# A nanobody against a ketosteroid isomerase-like protein

The starting design is a 123-residue nanobody (VHH) that rests its three CDR loops and part of its framework against a ketosteroid isomerase-like protein from Deinococcales.

Target sequence: MNDQEILNFLRRHLESIYTRDWITYQATTAEDLALYEHFVTPHRQDGLAFHRFMIENSWATGGRSHHLSLLEPRVQWLADGQVAVISYTLMLSLASDSGIEHRSVNETRVIENREGEWQVVHVHKSPAGA

Starting design: QVQLQESGGGLVQPGGSLRLSCAASGFTFDDGFMGWVRQAPGEGREWVSAISLQDASKYYADSVKGRFTIARDNVKNTLYLLMDSLKSDDTAVYYCARVVALDGSLEGGKVYWGQGTQVTVSS

Here is the predicted structure of the unmutated complex.
């Protein structure tokens, strides 16, 4: 597993959130996930018990044209290559009748190889705007 | 301009019941979802229940399933949580929350919180 391969995994994981792809999201995310949202402070969410409802009712774009950009990604390898800490600014670009809208958030995701299965185990989001 | 005001908390004995209300204003009840989040002293917040504002689908945490019921009154713009068979572990501040859908909104995914109402279950 190298930088480009883990970044490709991350893109697939992120895309699953915005496209209502629960199967891919569940397959790429640990059941013991810890997650901090950027606009809900100071609330850590533990586990996946609510994430399907969130994806289906809030986070998905509803099939609208979108693009995910990973800005200035940095990969830090730990535990002899079994853990990747990836830090980046996520930019979501959404098509609309009036053009393209952009939204940004700073994210860190920790990804662990658990017996040959790569899974996101931790997410921390913070505001990226001015 | 989103406003959420909880009421109906109080002191109750184990096995008792309470009905929480959340009066809501400042948004259209047609996207995203609303729900209830609780926070016990020294602990993080936990989503207890939620209801979709589009199709009325519901979520319940395992810890409350079968004991709590979420409902909404679209005429009064009010969200309810009926809590039955209360246990000491249900002691917490209960917050009403509104989560905006991402679907093209600049506030998509944003969560608005009420000020909370205390529920205390004590013998």
């Amino acid at each position: 597993m190298n930088d480009q391969e883990i970044l490709n995994f991350l893109r697939r994981h992120l895309e699953s959130i915005y496209t209502r792809d629960w199967i891919t999201y569940q397959a790429t995310t640990a059941e013991d996930l810890a997650l901090y949202e950027h606009f809900v402070t100071p609330h850590r969410q533990d586990g996946l018990a609510f994430h399907r409802f969130m994806i289906e009712n809030s986070w998905a774009t509803g099939g609208r044209s979108h693009h995910l950009s990973l800005l200035e990604p940095r990969v830090q390898w730990l535990a002899d290559g079994q853990v990747a800490v990836i830090s980046y600014t996520l930019m979501l670009s959404l098509a609309s009748d009036s053009g393209i809208e952009h939204r940004s958030v700073n994210e860190t995701r920790v990804i662990e190889n658990r017996e040959g299965e790569w899974q996101v185990v931790h997410v921390h989001k913070s505001p990226a705007g001015a | 301009q989103v406003q959420l005001q909880e009421s109906g908390g109080g002191l109750v004995q184990p096995g008792g019941s309470l009905r929480l209300s959340c009066a809501a204003s400042g948004f259209t009840f047609d996207d995203g979802f609303m729900g209830w989040v609780r926070q016990a002293p020294g602990e993080g917040r936990e989503w207890v229940s939620a209801i979709s504002l589009q199709d009325a689908s519901k979520y319940y945490a395992d810890s409350v399933k079968g004991r709590f019921t979420i409902a909404r009154d679209n005429v009064k713009n009010t969200l309810y949580l009926l809590m039955d068979s209360l246990k000491s572990d249900d002691t917490a501040v209960y917050y009403c929350a509104r989560v905006v859908a991402l679907d093209g909104s600049l506030e998509g995914g944003k969560v608005y919180w009420g000020q909370g109402t205390q529920v205390t279950v004590s013998s």

Numbering is sequential along each chain, not by an antibody scheme. The binder's Phe33, Trp47, Ala50 and Tyr59 gather around the target helix bearing Phe50 and Phe53. Its CDR3 reaches target Tyr18, Trp59, Arg64, Leu92 and Arg103, and the base of that loop meets target Phe39 and Val40. Every structure and every effect on binding here is a computed prediction, not a measurement.

## CDR2 and CDR3

Problem: Binder Ala50 rests on target Phe53, Lys58 brushes that ring, and Gly109 grazes target Phe39 and Ser58. How would binding shift with A50F, K58I and G109I?

Solution: It is predicted to weaken, so the starting design remains the incumbent, the best so far. The mutant cannot be placed reliably, leaving no contacts to explain the loss.

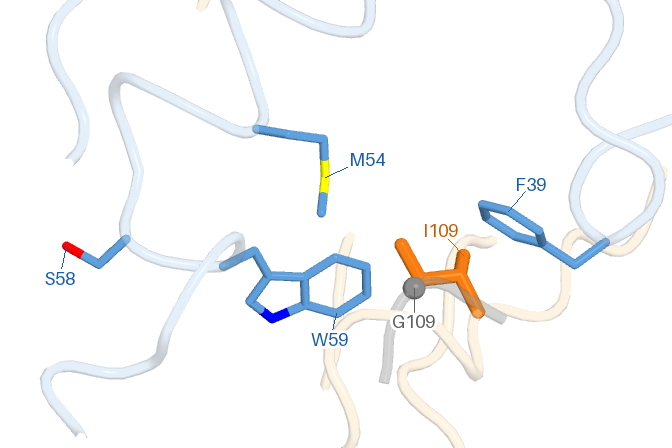
G109I near target Phe39, Met54, Ser58 and Trp59, with the old side chain gray, the new one orange and target residues blue. Each close-up shows one of several predicted models, with close polar atoms joined by dashes; the text follows the consensus of the predictions, so the two can differ.

Problem: Binder Leu102 lies against target Tyr18, Trp59 and Leu92, while the backbones of Leu102 and Gly104 hydrogen-bond to target Ser58 and Arg103, respectively. Do L102V and G104N weaken or strengthen the association?

Solution: Neither, as modelled, and the incumbent stays. Val102 meets target Phe39 instead, and Asn104 finds no lasting partner. The original contacts may be dispensable.

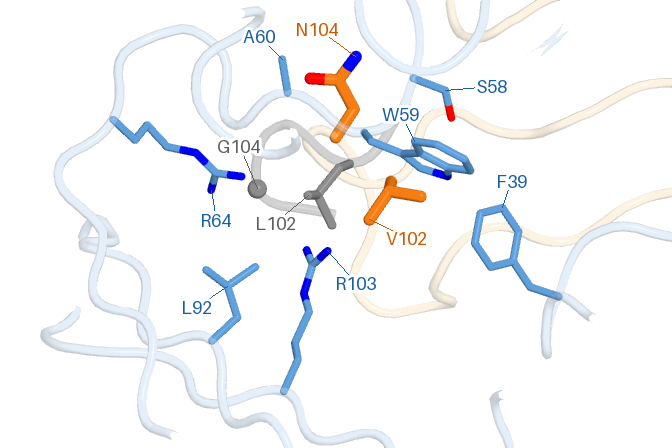
L102V and G104N near target Phe39, Ser58, Trp59, Leu92 and Arg103.

Problem: Binder Asp55 has no steady partner, while Lys58 and Leu106 only skim target Phe53 and Arg103, respectively. Does the D55N, K58T, L106P mutant bind more tightly than the incumbent?

Solution: Yes, tighter binding is predicted, and all three substitutions carry forward. Pro106 settles against target Tyr18, Leu92 and Val105, whereas Asn55 and Thr58 make only glancing contact. The new nonpolar packing is the likeliest cause, though it is not isolated.

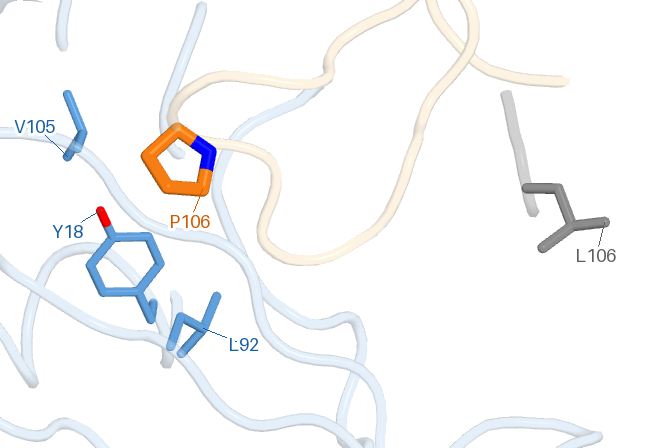
L106P near target Tyr18, Leu92 and Val105, with the old binder laid onto the new pose.

Problem: Binder Ala50 touches target Phe53, Ser57 grazes target Phe53 and Asn57, and Tyr59 covers target Ala49, Phe50 and Phe53. Is the A50Y, S57M, Y59A mutant an upgrade for binding?

Solution: No, it is a large predicted downgrade and is dropped. No dependable pose emerges, as with the mutant containing A50F. A ring at position 50 may crowd the helix, but losing Tyr59 could also matter.

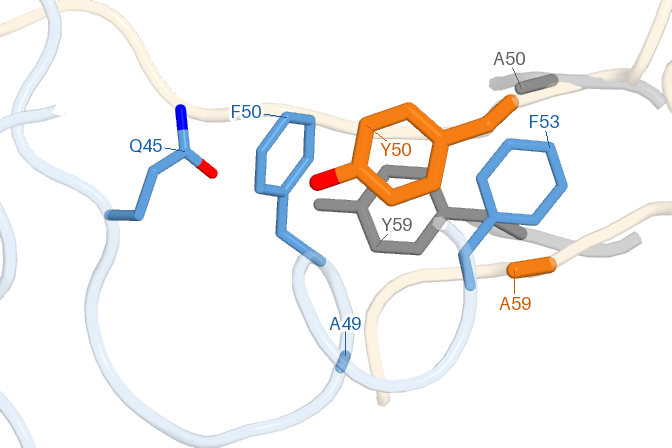
A50Y and Y59A near target Gln45, Ala49, Phe50 and Phe53.

## The target's strands and the Phe53 helix

Problem: Binder Ser105 brushes target Trp59 and Arg103, Glu107 leans on target His38, and Gly108 has no consistent contact. Will the target be bound less tightly after S105T, E107I and G108S?

Solution: No, more tightly by prediction, and this mutant becomes the incumbent. The pose shifts. Ile107 nestles among target Tyr18, Leu90, Leu92, Arg103, Ser104 and Val105, and its backbone hydrogen-bonds to target His38. Thr105 meets target Leu92, Ser108 makes only light contact, and binder Asp103 gains a salt bridge to target Arg103. Trading a carboxylate for a branched hydrocarbon plausibly lets the loop cover this largely greasy patch, although the substitutions share the credit.

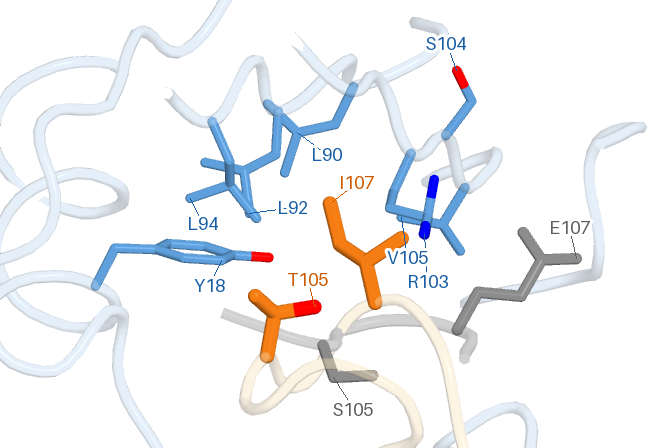
E107I and S105T near target Tyr18, Leu90, Leu92, Arg103 and Val105.

Problem: Binder Ile51 skims target Phe53, Gln54 lightly touches target Arg20, Asn57 and Ser58, and Val100 has no steady partner. After I51Y, Q54D and V100Y, does the binder bind more or less avidly?

Solution: Less avidly, the prediction suggests, so none is kept. Neither tyrosine adds a firm contact, Asp54 only grazes target Asn57, and binder Ser57 stops packing against that asparagine. These small changes do not clearly explain the loss.

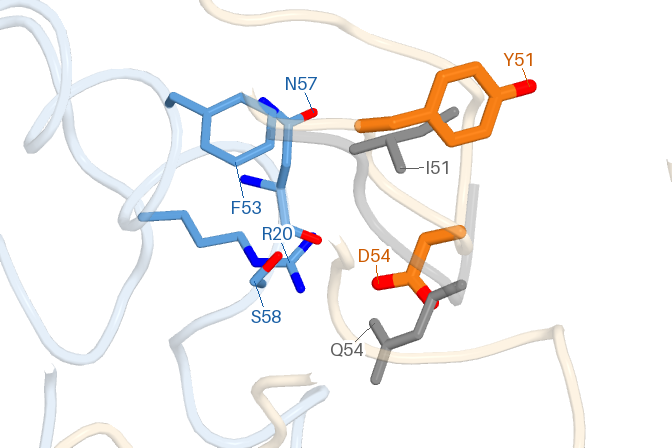
Q54D and I51Y near target Arg20, Phe53, Asn57 and Ser58.

Problem: Binder Tyr59 spans target Ala49, Phe50 and Phe53. How would binding shift with Y59L alone?

Solution: It is expected to weaken, and tyrosine stays. Leucine reaches target Ala49 and Phe53 but misses Phe50, and binder Ser57 loses its packing against target Asn57. A broad ring probably suits this aromatic surface better.

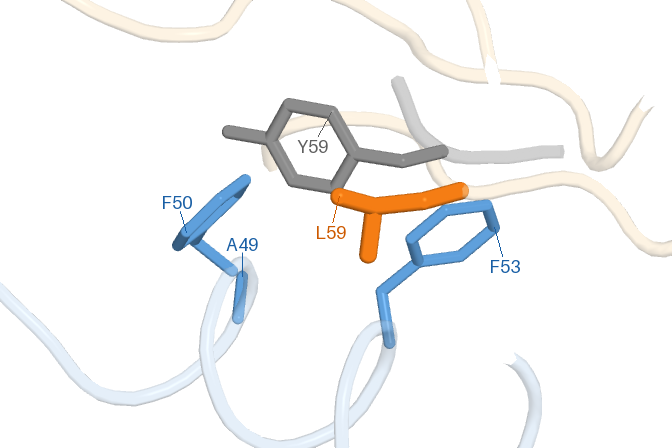
Y59L near target Ala49, Phe50 and Phe53.

Problem: Binder Tyr59 lies on that helix, and Ile107 fills the patch around target Leu90 and Leu92. Do Y59I and I107D weaken or strengthen the association?

Solution: They greatly weaken the modelled association and are discarded. Ile59 keeps tyrosine's partners, but Asp107 merely brushes target Arg103. The pose shifts, and binder Asp103 loses its salt bridge to that arginine. The cost of burying a charge among leucines is a likely cause, though Y59I may contribute.

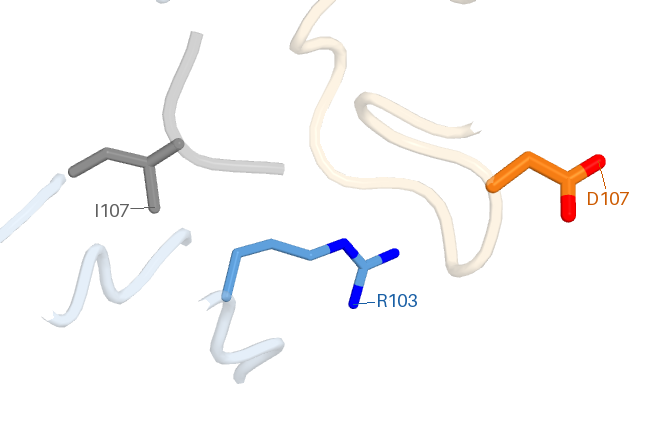
I107D near target Arg103, with the old binder laid onto the new pose.

## Around the target's Asn57, Ser58 and Trp59

Problem: Binder Gly32 and Gly109 graze target Ser58 and Phe39, respectively. Binder Asp103 lies along target Arg103 in a salt bridge, near target Glu101, and its backbone bonds to target Arg64. Does the G32N, D103E, G109R mutant bind more tightly than the incumbent?

Solution: No, less tightly as computed, so the incumbent stands. Arg109 rests on target Phe39 and hydrogen-bonds to target Ser58, while Asn32 finds no partner. Glu103 keeps the salt bridge and the nearby like charge, but loses the packing and backbone bond. Binder Ser57 and Thr105 also lose contacts, and the losses apparently outweigh the gains.

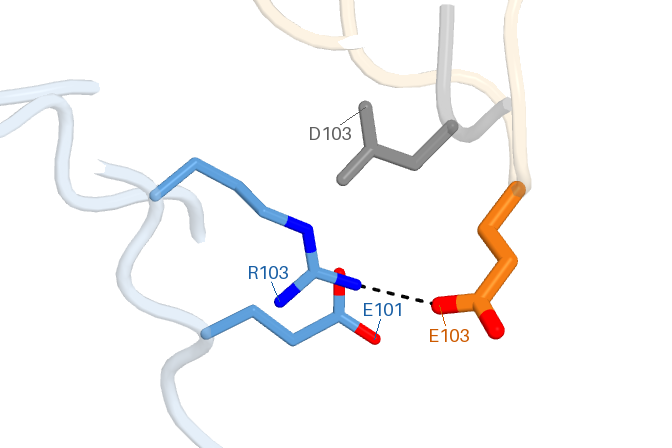
D103E near target Glu101 and Arg103.

Problem: Binder Ser52 touches target Phe53 and hydrogen-bonds to the backbone of target Asn57, while Val99 sits against target Phe39 and Trp59. Is S52G with V99W an upgrade?

Solution: No, it is a steep predicted downgrade, and neither is kept. Gly52 lacks the hydroxyl for that bond, and Trp99 trades valine's partners for target Val40. Binder Phe33 and Val111 each lose some packing, so the bulky indole may unsettle its surroundings.

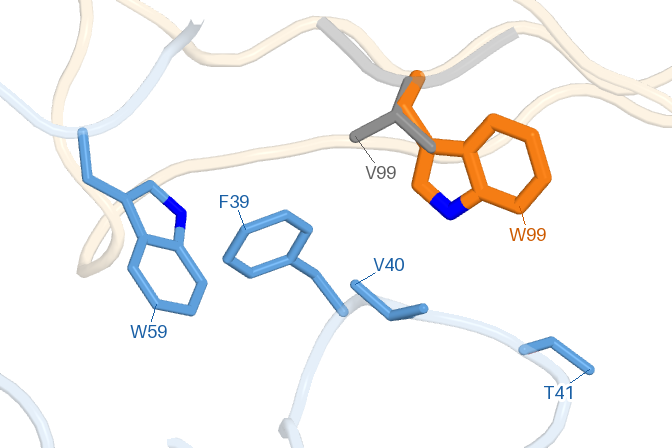
V99W near target Phe39, Val40, Thr41 and Trp59.

Problem: Binder Ser57 presses against target Asn57 and hydrogen-bonds to it. Will the target be bound less tightly after S57G?

Solution: No, more tightly by prediction, and S57G joins the incumbent. Gly57 only skims target Phe53 and Asn57, but binder Ser52 and Asn55 now close against that asparagine. Removing a side chain seems to let its neighbours fit better, even at the price of a hydrogen bond.

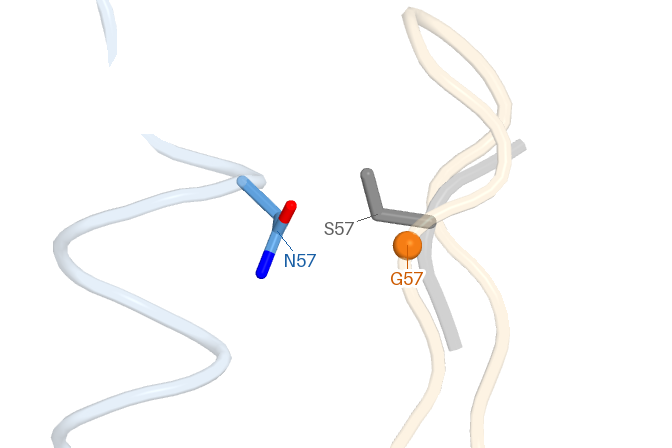
S57G near target Asn57.

Problem: Binder Phe33, in CDR1, contacts target Phe50, Phe53, Met54, Ser58 and Trp59. After F33L, does the binder bind more or less avidly?

Solution: Less avidly, as modelled, so phenylalanine stays. Leucine retains only target Phe53 and Met54, and binder Ser52 loses its hold on the helix. The smaller side chain probably underfills this space.

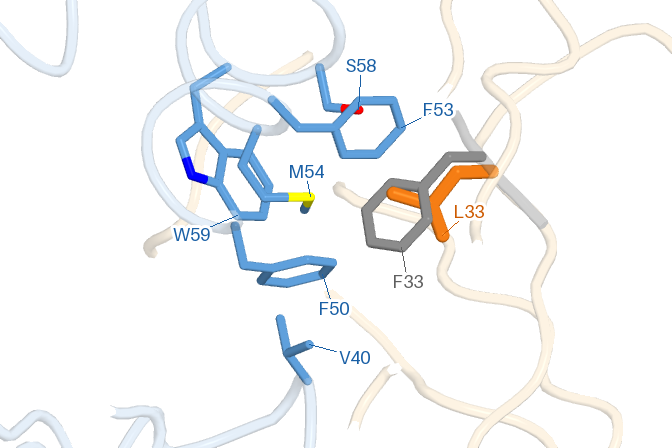
F33L near target Phe50, Phe53, Met54, Ser58 and Trp59.

## From the tip of CDR3 to its base

Problem: Binder Thr105 touches target Tyr18, Thr61 and Leu92, and Ile107 occupies the patch around target Leu90 and Val105. How would binding shift with T105W and I107Q?

Solution: It is predicted to weaken sharply, and both are dropped. Trp105 takes over isoleucine's packing partners, while Gln107 keeps only target Arg103 and the backbone bond to target His38. Binder Phe33 and Ala101 lose their packing against target Trp59. Filling the patch from another position may distort the fit elsewhere.

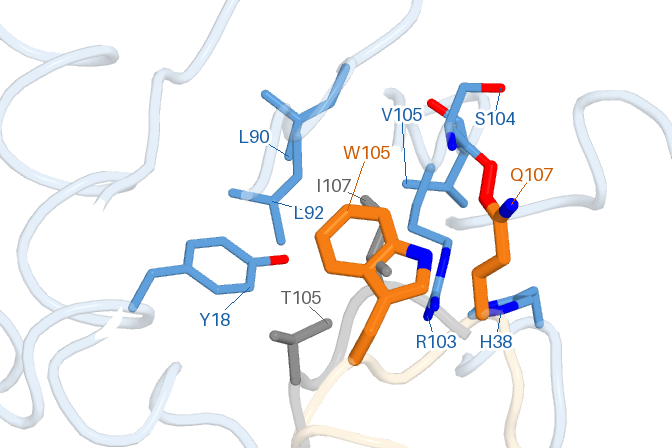
T105W and I107Q near target Tyr18, His38, Leu90, Leu92 and Arg103.

Problem: Binder Ser108 brushes target His38, Phe39 and Arg103, and Val111 rests on target Val40. Do S108T and V111T weaken or strengthen the association?

Solution: They strengthen the computed association, and both carry forward. Thr108 remains peripheral, but Thr111 hydrogen-bonds to the backbone of target Phe39 and Val40 and pairs its own backbone with that of Phe39. Binder Gln54 and Ala101 also gain contacts. Threonine keeps valine's shape while offering the target loop a hydroxyl, a likely but unisolated source of the gain.

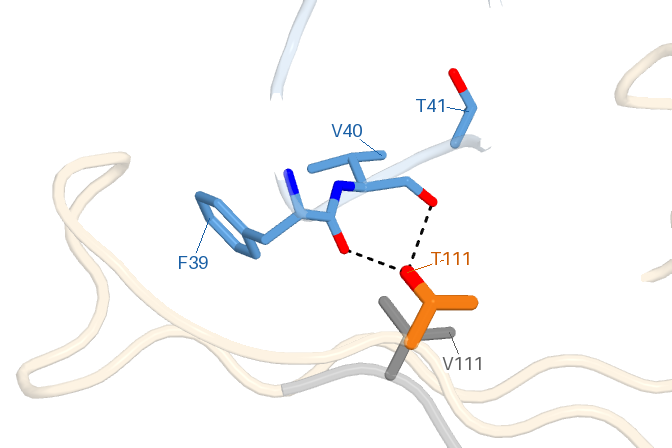
V111T near target Phe39, Val40 and Thr41.

Problem: Binder Thr58 grazes target Phe53, while Pro106 lies against target Tyr18 and Trp59, its backbone bonded to target Lys125. Does the T58G, P106L mutant bind more tightly than the incumbent?

Solution: No, far less tightly by prediction, and the incumbent stays. Gly58 still grazes target Phe53, but Leu106 keeps only target Trp59. Both substitutions loosen the backbone, and losing proline's constraint on CDR3 may be especially costly.

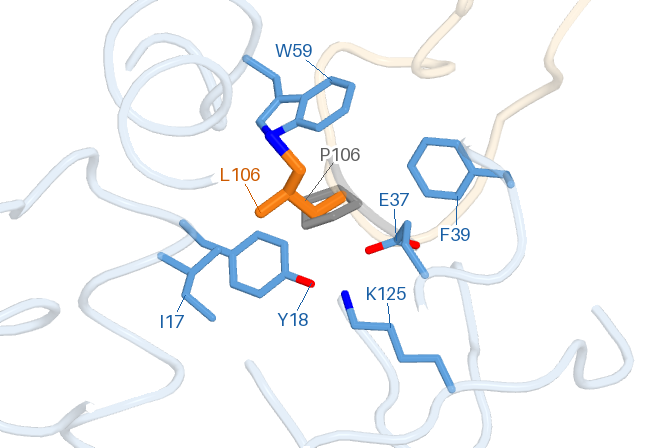
P106L near target Tyr18, Phe39, Trp59 and Lys125.

## What this target wants

The best design carries D55N, S57G, K58T, S105T, L106P, E107I, G108T and V111T. It is predicted to bind far better than the start, with a confidently modelled interface.

Final design: QVQLQESGGGLVQPGGSLRLSCAASGFTFDDGFMGWVRQAPGEGREWVSAISLQNAGTYYADSVKGRFTIARDNVKNTLYLLMDSLKSDDTAVYYCARVVALDGTPITGKTYWGQGTQVTVSS

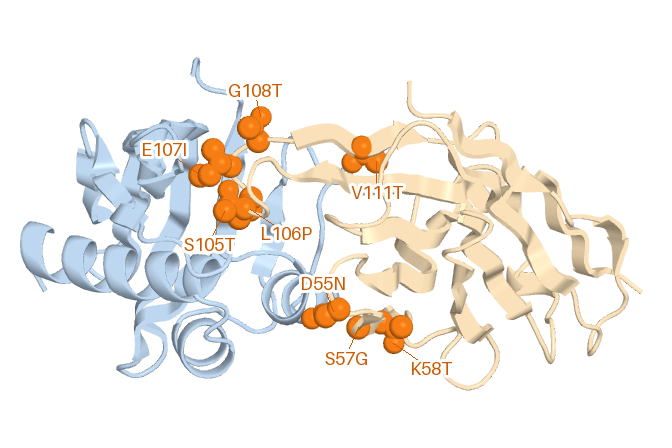
The whole final complex, with the target pale blue, the binder pale orange and side chains that differ from the start as orange spheres.

Against the target's Phe50 and Phe53 helix, the predictions favor aromatic rings at binder positions 33 and 59 and glycine at 57, each supported by a lone substitution. Combined substitutions also point to a small Ala50 and a hydrogen-bonding Ser52.

In CDR3, where all the evidence comes from combinations, they favor compact Thr105, rigid Pro106 and hydrophobic Ile107 over the surface around target Tyr18 and Leu92. Binder Asp103 pairs with target Arg64 and Arg103, and Thr111 supplies a hydroxyl to the target backbone at Phe39 and Val40.

The predictions disfavor leucine at binder positions 33 and 59 and, less certainly, bulky rings at 50, 99 or 105, charged or polar side chains at 107, and the loss of Pro106.